The target was an Immunity 26/phosphotriesterase HocA family protein from Oscillospiraceae, possibly a single domain of it.

Target sequence: MENFTELISMNQSRKYPKEGDIFLVQPLPNVYYYGKVIQTQIKSRDSLVNGMNFIFVYDKSTDNKNIPDNLSDCDFLISPVIINKLPWSRGYFETIGNLCVTERERKMPFGFWNTLRKTFVNAEGITLTFKPQYWSDYGLASYAVVGEKIQAALNKK

Starting minibinder sequence: GKREEFIEAIDFIKRKNKYISQVSSSEDEEEGKLFVIFFDKKKKEIITAYLYAYEDGTFELLIVKVTDEDTGEEKEVSISIKFKKEDLDQ

Predicted structure:
């Protein structure tokens, strides 16, 4: 697998992401993966997480920028993350449409590992009563971290 | 605003230091600084720092305490790391 150090930049936008937004990431030339904004404006005591966005990146690729019919049966390419709007403003995520967030997506058993408290929490930093099936470290990710997670996922195929 | 600058600076720090995770933060609007706790996964250290964004486009990360995660031993330090807004494009 060809390594990359950074996702390929596409069209930039200053618009804030909205719940249900479908976006593309481009790890390799003309290879796109679908992402979806699940929650915006997260409320958290962590000032870097507060106001940020919770996203999924699906294990569904495309060679064009057409919106998919649905993503509900797709596996995740990477664990869900909390991220700022910089990937949109710098073109690393390019919004192509919007599909309403489904109740199934809202109920997905995801969470985050709080490294300091050594417990699993939801996006708001509240301790979960279960071990999530899908998890990553709690905190604000960068688009470079997303790129590294995608590279690692693609290398395992 | 300063919040946007802090977010961009933290994003940069994490892009350049991939063993570092941010585990807690709190903004002090009155003093224009961000209190940040990082965890260094490689050294197993808790790093307590302040991040400043200055009017001339300079950022300063002032590390004030390092705690060994295994022993809990704290070492007070004063390590200043400066970078500029232009550096954030890297």

All structures and binding changes described here were computed, and none was measured.

The first variant changed I to F at position 7, in the binder's first helix, where the isoleucine lay against target M52 and N84. Compared with the starting design, which served as the reference, predicted binding was weaker. The variant could not be placed on the target with confidence, so there were no dependable contacts to explain the loss.

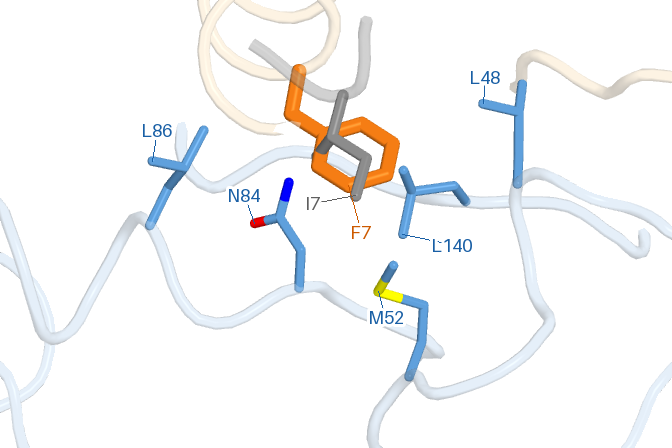
I to F at position 7 among target L48, M52, N84, L86 and L140, with the old side chain gray, the new one orange and the target blue. These views use one predicted model apiece and draw its polar contacts as dashes; the discussion ignores those that don't recur across predictions.

Next came Y to S at position 19, a binder loop residue with no lasting target contact. On its own, the change appeared to favor binding in the model, and the variant became the reference. The serine made no lasting contact either, and binder K41 lost its salt bridge to target D137. The contacts did not explain the gain, though a smaller residue may have let the loop settle more easily.

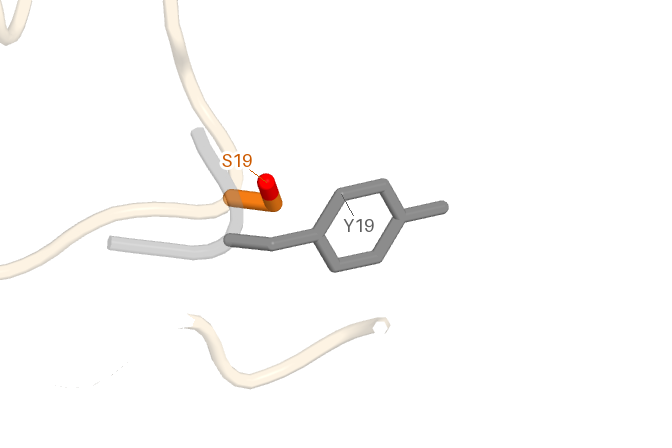
Y to S at position 19, with no target residue near enough to draw.

In the binder's second helix, L was changed to D at position 88, whose backbone had hydrogen-bonded to target R90. The change was expected to weaken binding greatly and was dropped. No reliable bound arrangement emerged. A backbone bond does not require leucine, so the cost may have come from putting a charge where a hydrophobic side chain helped hold the binder's fold.

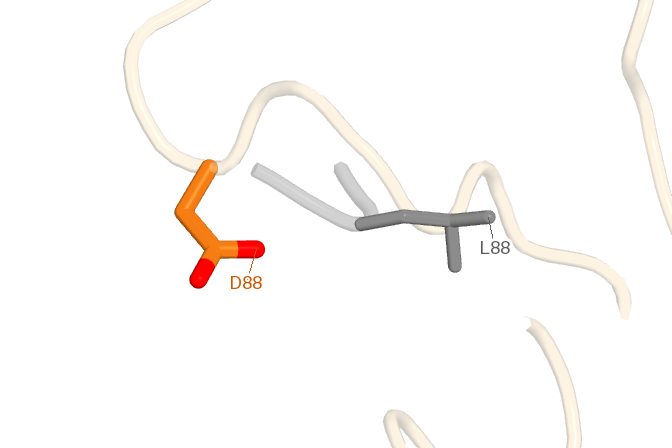
L to D at position 88, with the variant overlaid on the earlier design's pose and no target residue near enough to draw.

The neighboring change was D to Y at position 89, where the aspartate formed a salt bridge with target R90. With it applied, predicted binding went down, and the reference stayed. The tyrosine only grazed R90. Losing the negative partner for that arginine was the likely cost.

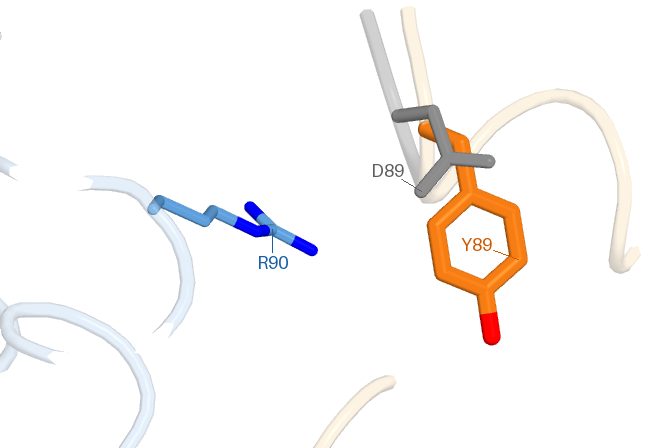
D to Y at position 89, beside target R90.

Near the start of the first helix, E was changed to M at position 4, which had only brushed target K85. Against the reference, the variant came out behind in predicted binding. The methionine found no stable contact. Even a loose attraction between glutamate and lysine may have been worth more than an unpartnered hydrophobic side chain.

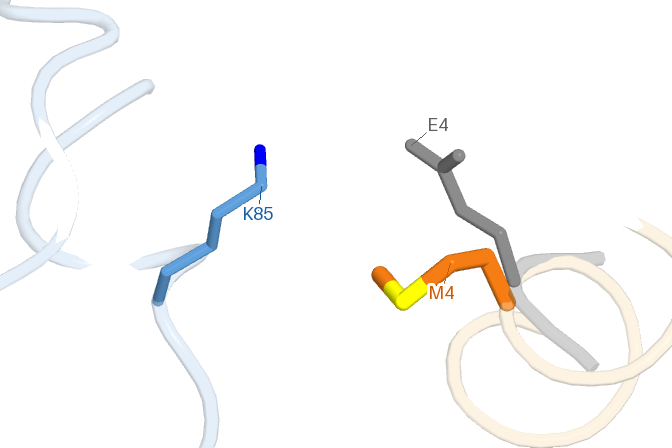
E to M at position 4, beside target K85.

Farther along that helix came K to Q at position 14, where the lysine hydrogen-bonded to the backbone of target L140. Taken alone, the change was predicted to favor binding, and it joined S19 in the reference. The glutamine kept the same bond, while binder V23 lost its contact with target L116. The contacts offered no clear explanation, but a neutral amide may be cheaper to bury against backbone than a charged amine.

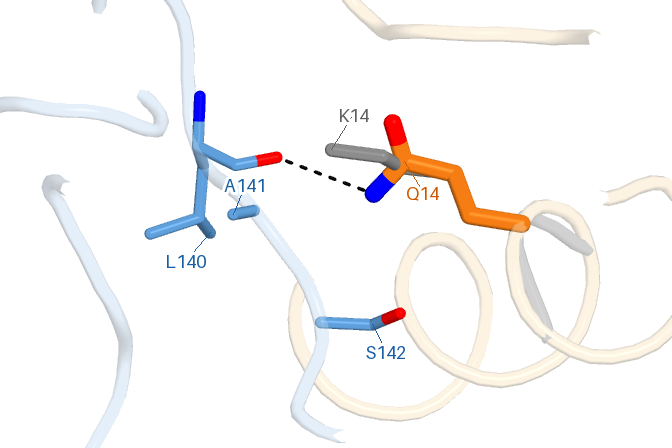
K to Q at position 14, beside target L140, A141 and S142.

Another variant changed I to Y at position 7, again replacing the isoleucine next to target M52 and N84. It was expected to leave binding about as it was, and I7 was retained. The tyrosine rested on target L48 and M52. Binder D11 shifted from target S142 to Y143, binder Q14 gained S142, and binder Q22 traded target D46 and L48 for D137. These shifts may have balanced out. A ring could evidently fit here, so size alone did not account for the phenylalanine result.

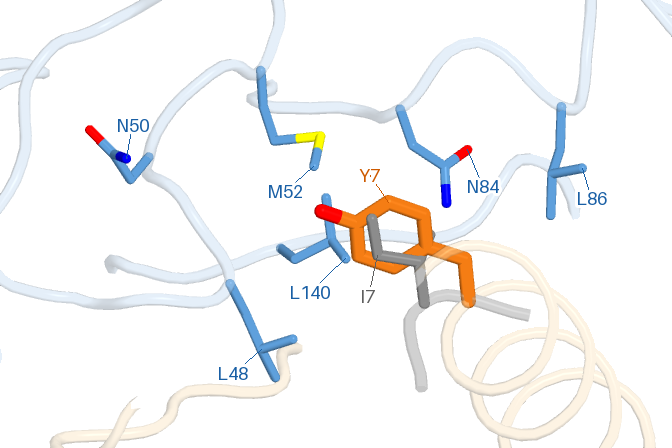
I to Y at position 7, among target L48, N50, M52, N84, L86 and L140.

In the loop after the first helix, Q was changed to L at position 22. In the reference, this glutamine hydrogen-bonded to target D46 and the L140 backbone and leaned on L48. With leucine in place, predicted binding fell sharply, and the variant was set aside. Only the L48 contact survived at this position, although binder V23 regained target L116. The likely reason was that a hydrocarbon side chain could not replace the amide's hydrogen bonds.

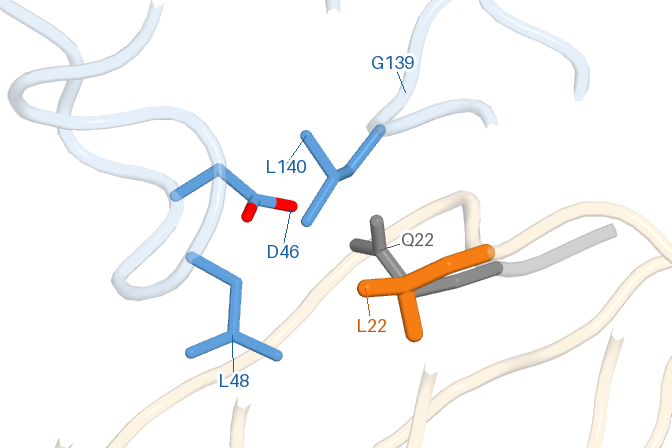
Q to L at position 22, near target D46, L48, G139 and L140.

The same glutamine, with its bonds to target D46 and L140, was then changed from Q to M at position 22. The predicted advantage lay with the reference. Methionine touched target L48 and allowed a backbone-to-backbone hydrogen bond with L140, but the D46 bond was gone. Its flexible chain and that backbone bond may explain why it cost less than leucine.

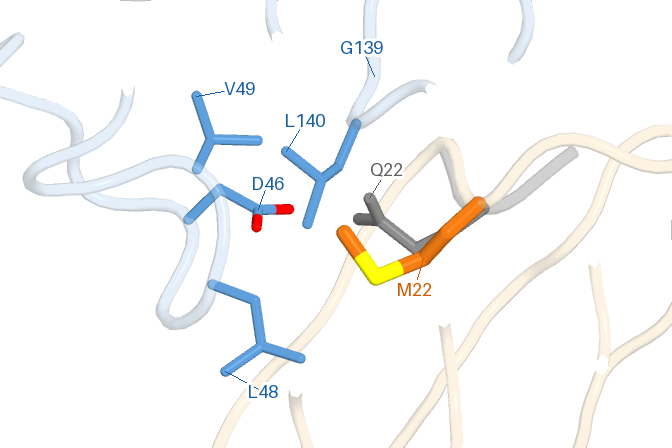
Q to M at position 22, near target D46, L48, V49, G139 and L140.

On the binder's second strand, I was changed to E at position 46, which sat against target L116. By itself, the change appeared strongly unfavorable for predicted binding and was not kept. The glutamate still reached L116, while binder E8 lost its contact with target L86. A carboxylate beside a leucine probably paid for shedding water without gaining a partner, and it may also have unsettled the strand.

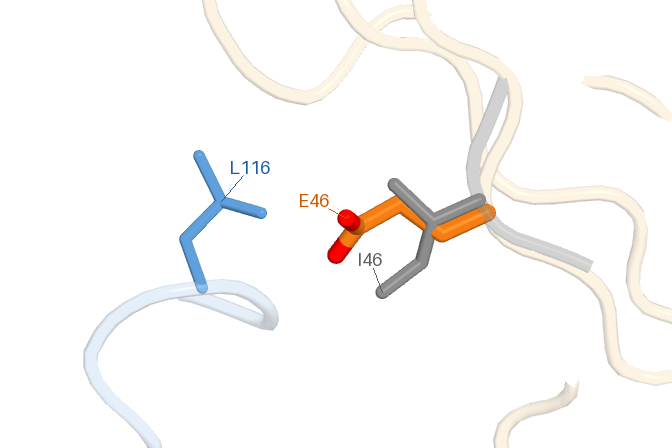
I to E at position 46, beside target L116.

Back in the first helix came F to Y at position 12, where the ring made only glancing contact with target F4. Binding was expected to remain roughly unchanged, so the reference stood. The tyrosine had no consistent target contact, and binder V23 picked up target L116. The position seemed too peripheral for an added hydroxyl to matter.

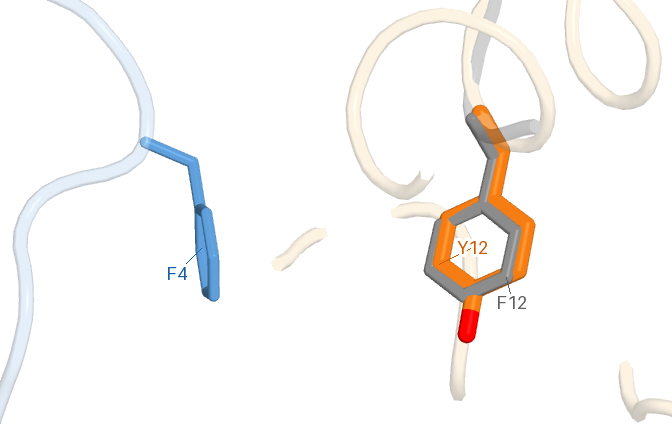
F to Y at position 12, near target F4.

One helical turn on, R was changed to E at position 15. The arginine lay across target F4, Y143 and A144, close to the like charge of target R90. Once the change was applied, computed binding dropped steeply, and R15 stayed. The glutamate hydrogen-bonded to Y143 and still touched A144, but no longer lay against either aromatic ring. Arginine's long, flat-ended side chain probably gave more by covering this patch than it lost through repulsion.

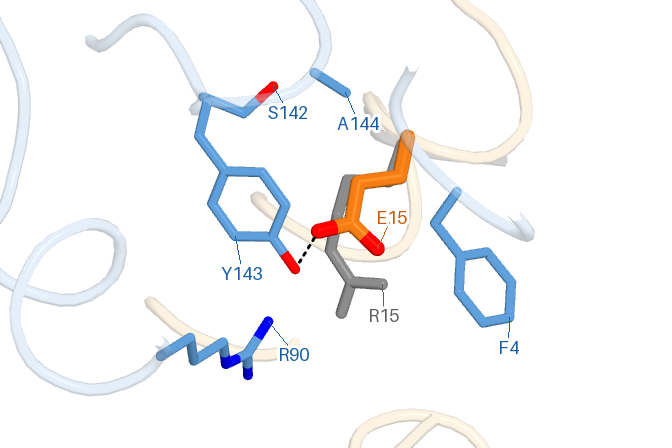
R to E at position 15, among target F4, R90, S142, Y143 and A144.

The following variant changed D to N at position 11, where the aspartate touched target L86 and S142 and formed a salt bridge with R90. In the predicted comparison, the reference led by a wide margin. The asparagine kept L86 and S142 and added target Y143, and binder Q14 gained hydrogen bonds to target S142, but the salt bridge disappeared. Since the two side chains are nearly the same shape, the negative charge was most likely what mattered.

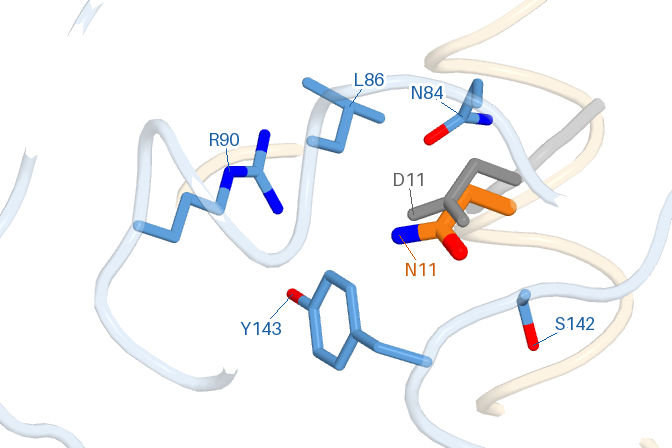
D to N at position 11, among target N84, L86, R90, S142 and Y143.

In the binder loop, V was changed to L at position 23, which rested against target T115. Considered alone, the change appeared to disfavor binding in the model and was discarded. The leucine reached both T115 and L116, and binder Q14 gained contacts with target A141 and S142, while binder F39 lost T115. The larger side chain may have crowded F39 away, though the contacts did not settle the cause.

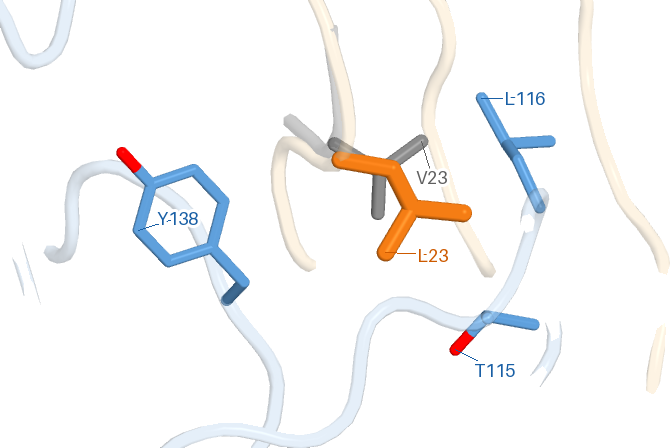
V to L at position 23, near target T115, L116 and Y138.

Next was Q to F at position 22, replacing the glutamine that bonded to target D46 and L140 and touched L48. This was expected to weaken binding severely, and the glutamine was kept. The modelled placement was too uncertain to read contacts from. The result fitted those for leucine and methionine, suggesting that the site needed a polar side chain.

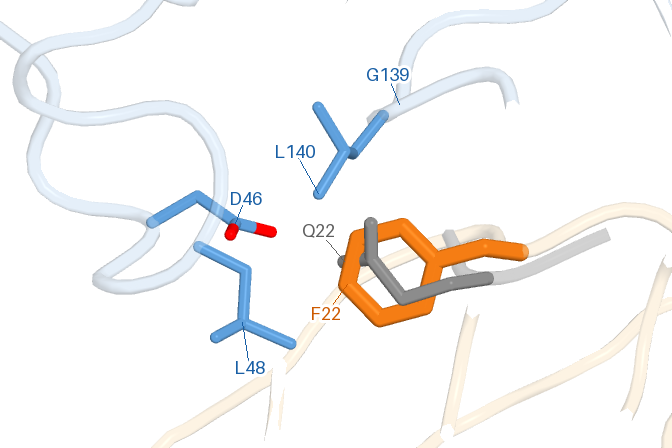
Q to F at position 22, near target D46, L48, G139 and L140.

One residue earlier, S was changed to G at position 21, which had no persistent contact with the target. With this change, predicted binding rose substantially, and the variant became the reference, carrying Q14, S19 and G21. The glycine itself only skimmed target V145, but the interface rearranged. Binder Q14 added hydrogen bonds to the side chain and backbone of target S142, and binder E8 formed a salt bridge with target R90. Binder D11 left target S142, and binder Q22 left target D46 and L48. Glycine's backbone freedom probably let the loop take a shape that seated the binder better.

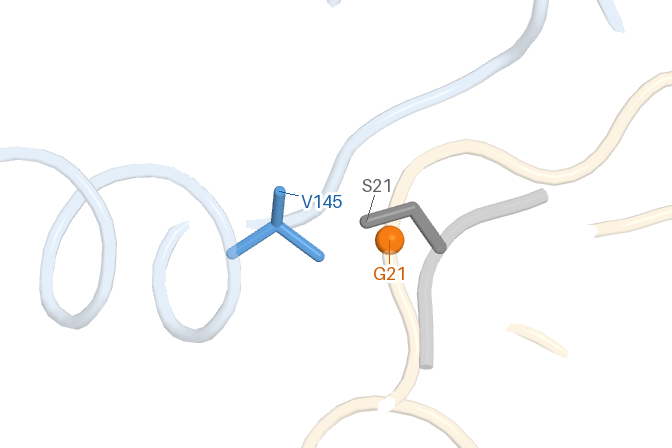
S to G at position 21, near target V145, with the earlier binder overlaid on the new pose.

On that background came Q to E at position 22. The glutamine now hydrogen-bonded to target S136 and the D137 backbone and lay along G139, L140 and A141. Against the reference, the prediction was a tie, so Q22 remained. The glutamate stayed on the same stretch and formed a salt bridge with target K149, but gave up those hydrogen bonds and sat near the like charge of D137. Binder E8 also lost its bridge to target R90. The gains and losses plausibly canceled.

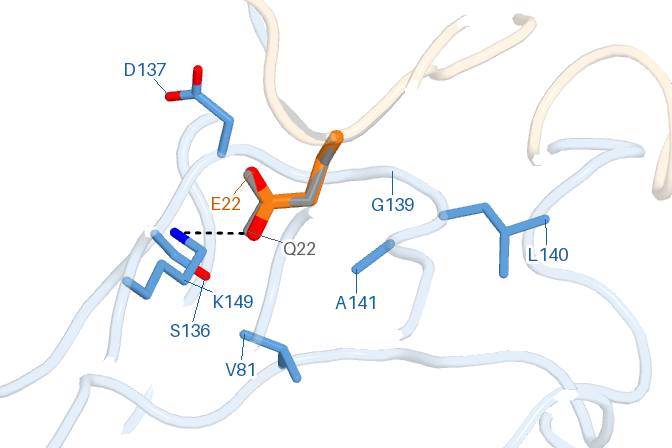
Q to E at position 22, among target V81, S136, D137, G139, L140, A141 and K149.

At the start of the loop, K was changed to P at position 18, where the lysine lay against target F4 and formed a salt bridge with target E6. On its own, the change was predicted to disfavor binding heavily, and it was not adopted. The proline made only faint contact with target E148. Binder Q14 lost its bond to the target S142 backbone, and binder Q22 lost its bonds to target S136 and D137 while still touching D137. Binder S25 and E27 gained backbone bonds to target S47. Proline removed the charge and probably also forced the loop out of its preferred shape.

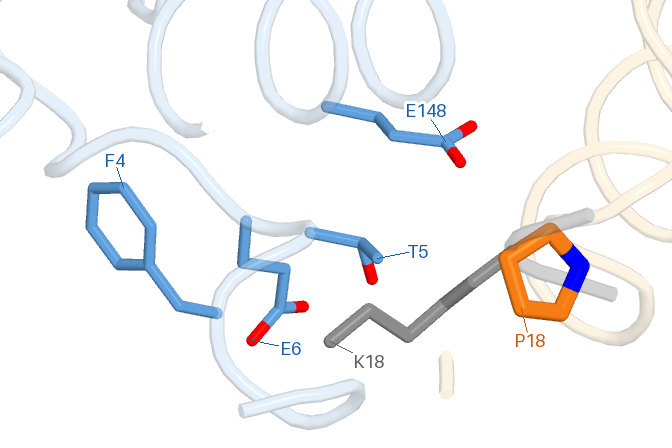
K to P at position 18, near target F4, T5, E6 and E148.

The best design overall combined Y to S at position 19, K to Q at position 14 and S to G at position 21. Its predicted binding was far better than the starting design's, and its interface was modelled with confidence.

Final sequence: GKREEFIEAIDFIQRKNKSIGQVSSSEDEEEGKLFVIFFDKKKKEIITAYLYAYEDGTFELLIVKVTDEDTGEEKEVSISIKFKKEDLDQ

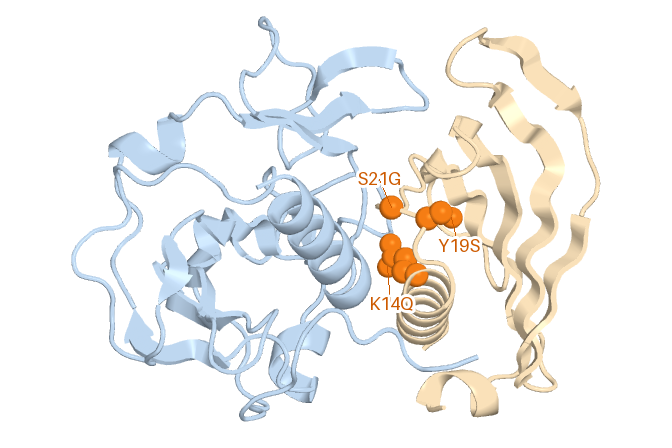
The whole final complex, with the target pale blue, the binder pale orange and the side chains that differ from the start as orange spheres.

Taken together, the predictions favored a binder whose first helix and following loop carried most of the interface. The helix needed an acid at position 11 facing target R90, joined in the final design by binder E8. Glutamine was preferred to lysine at position 14, against the backbone of target L140 and S142, and arginine to glutamate at position 15, over target Y143 and A144. Isoleucine suited position 7, beside target L48, M52 and L140, with tyrosine tolerated.

In the loop, the predictions favored lysine at position 18 for target F4 and E6, serine at 19, glycine at 21, a polar glutamine or glutamate at 22, and valine over leucine at 23. Target T115 and L116 were covered by hydrophobic strand residues, binder F35, I37 and I46, of which only I46 was tested.

The changes to avoid, by these predictions, were removing the acids at binder positions 4, 11 or 89, putting acids at 15, 46 or 88, placing phenylalanine at 7 or a hydrophobic residue at 22, and stiffening the loop with proline at 18. Extra contacts alone did not ensure better predicted binding, and the largest gain came from a glycine that scarcely met the target.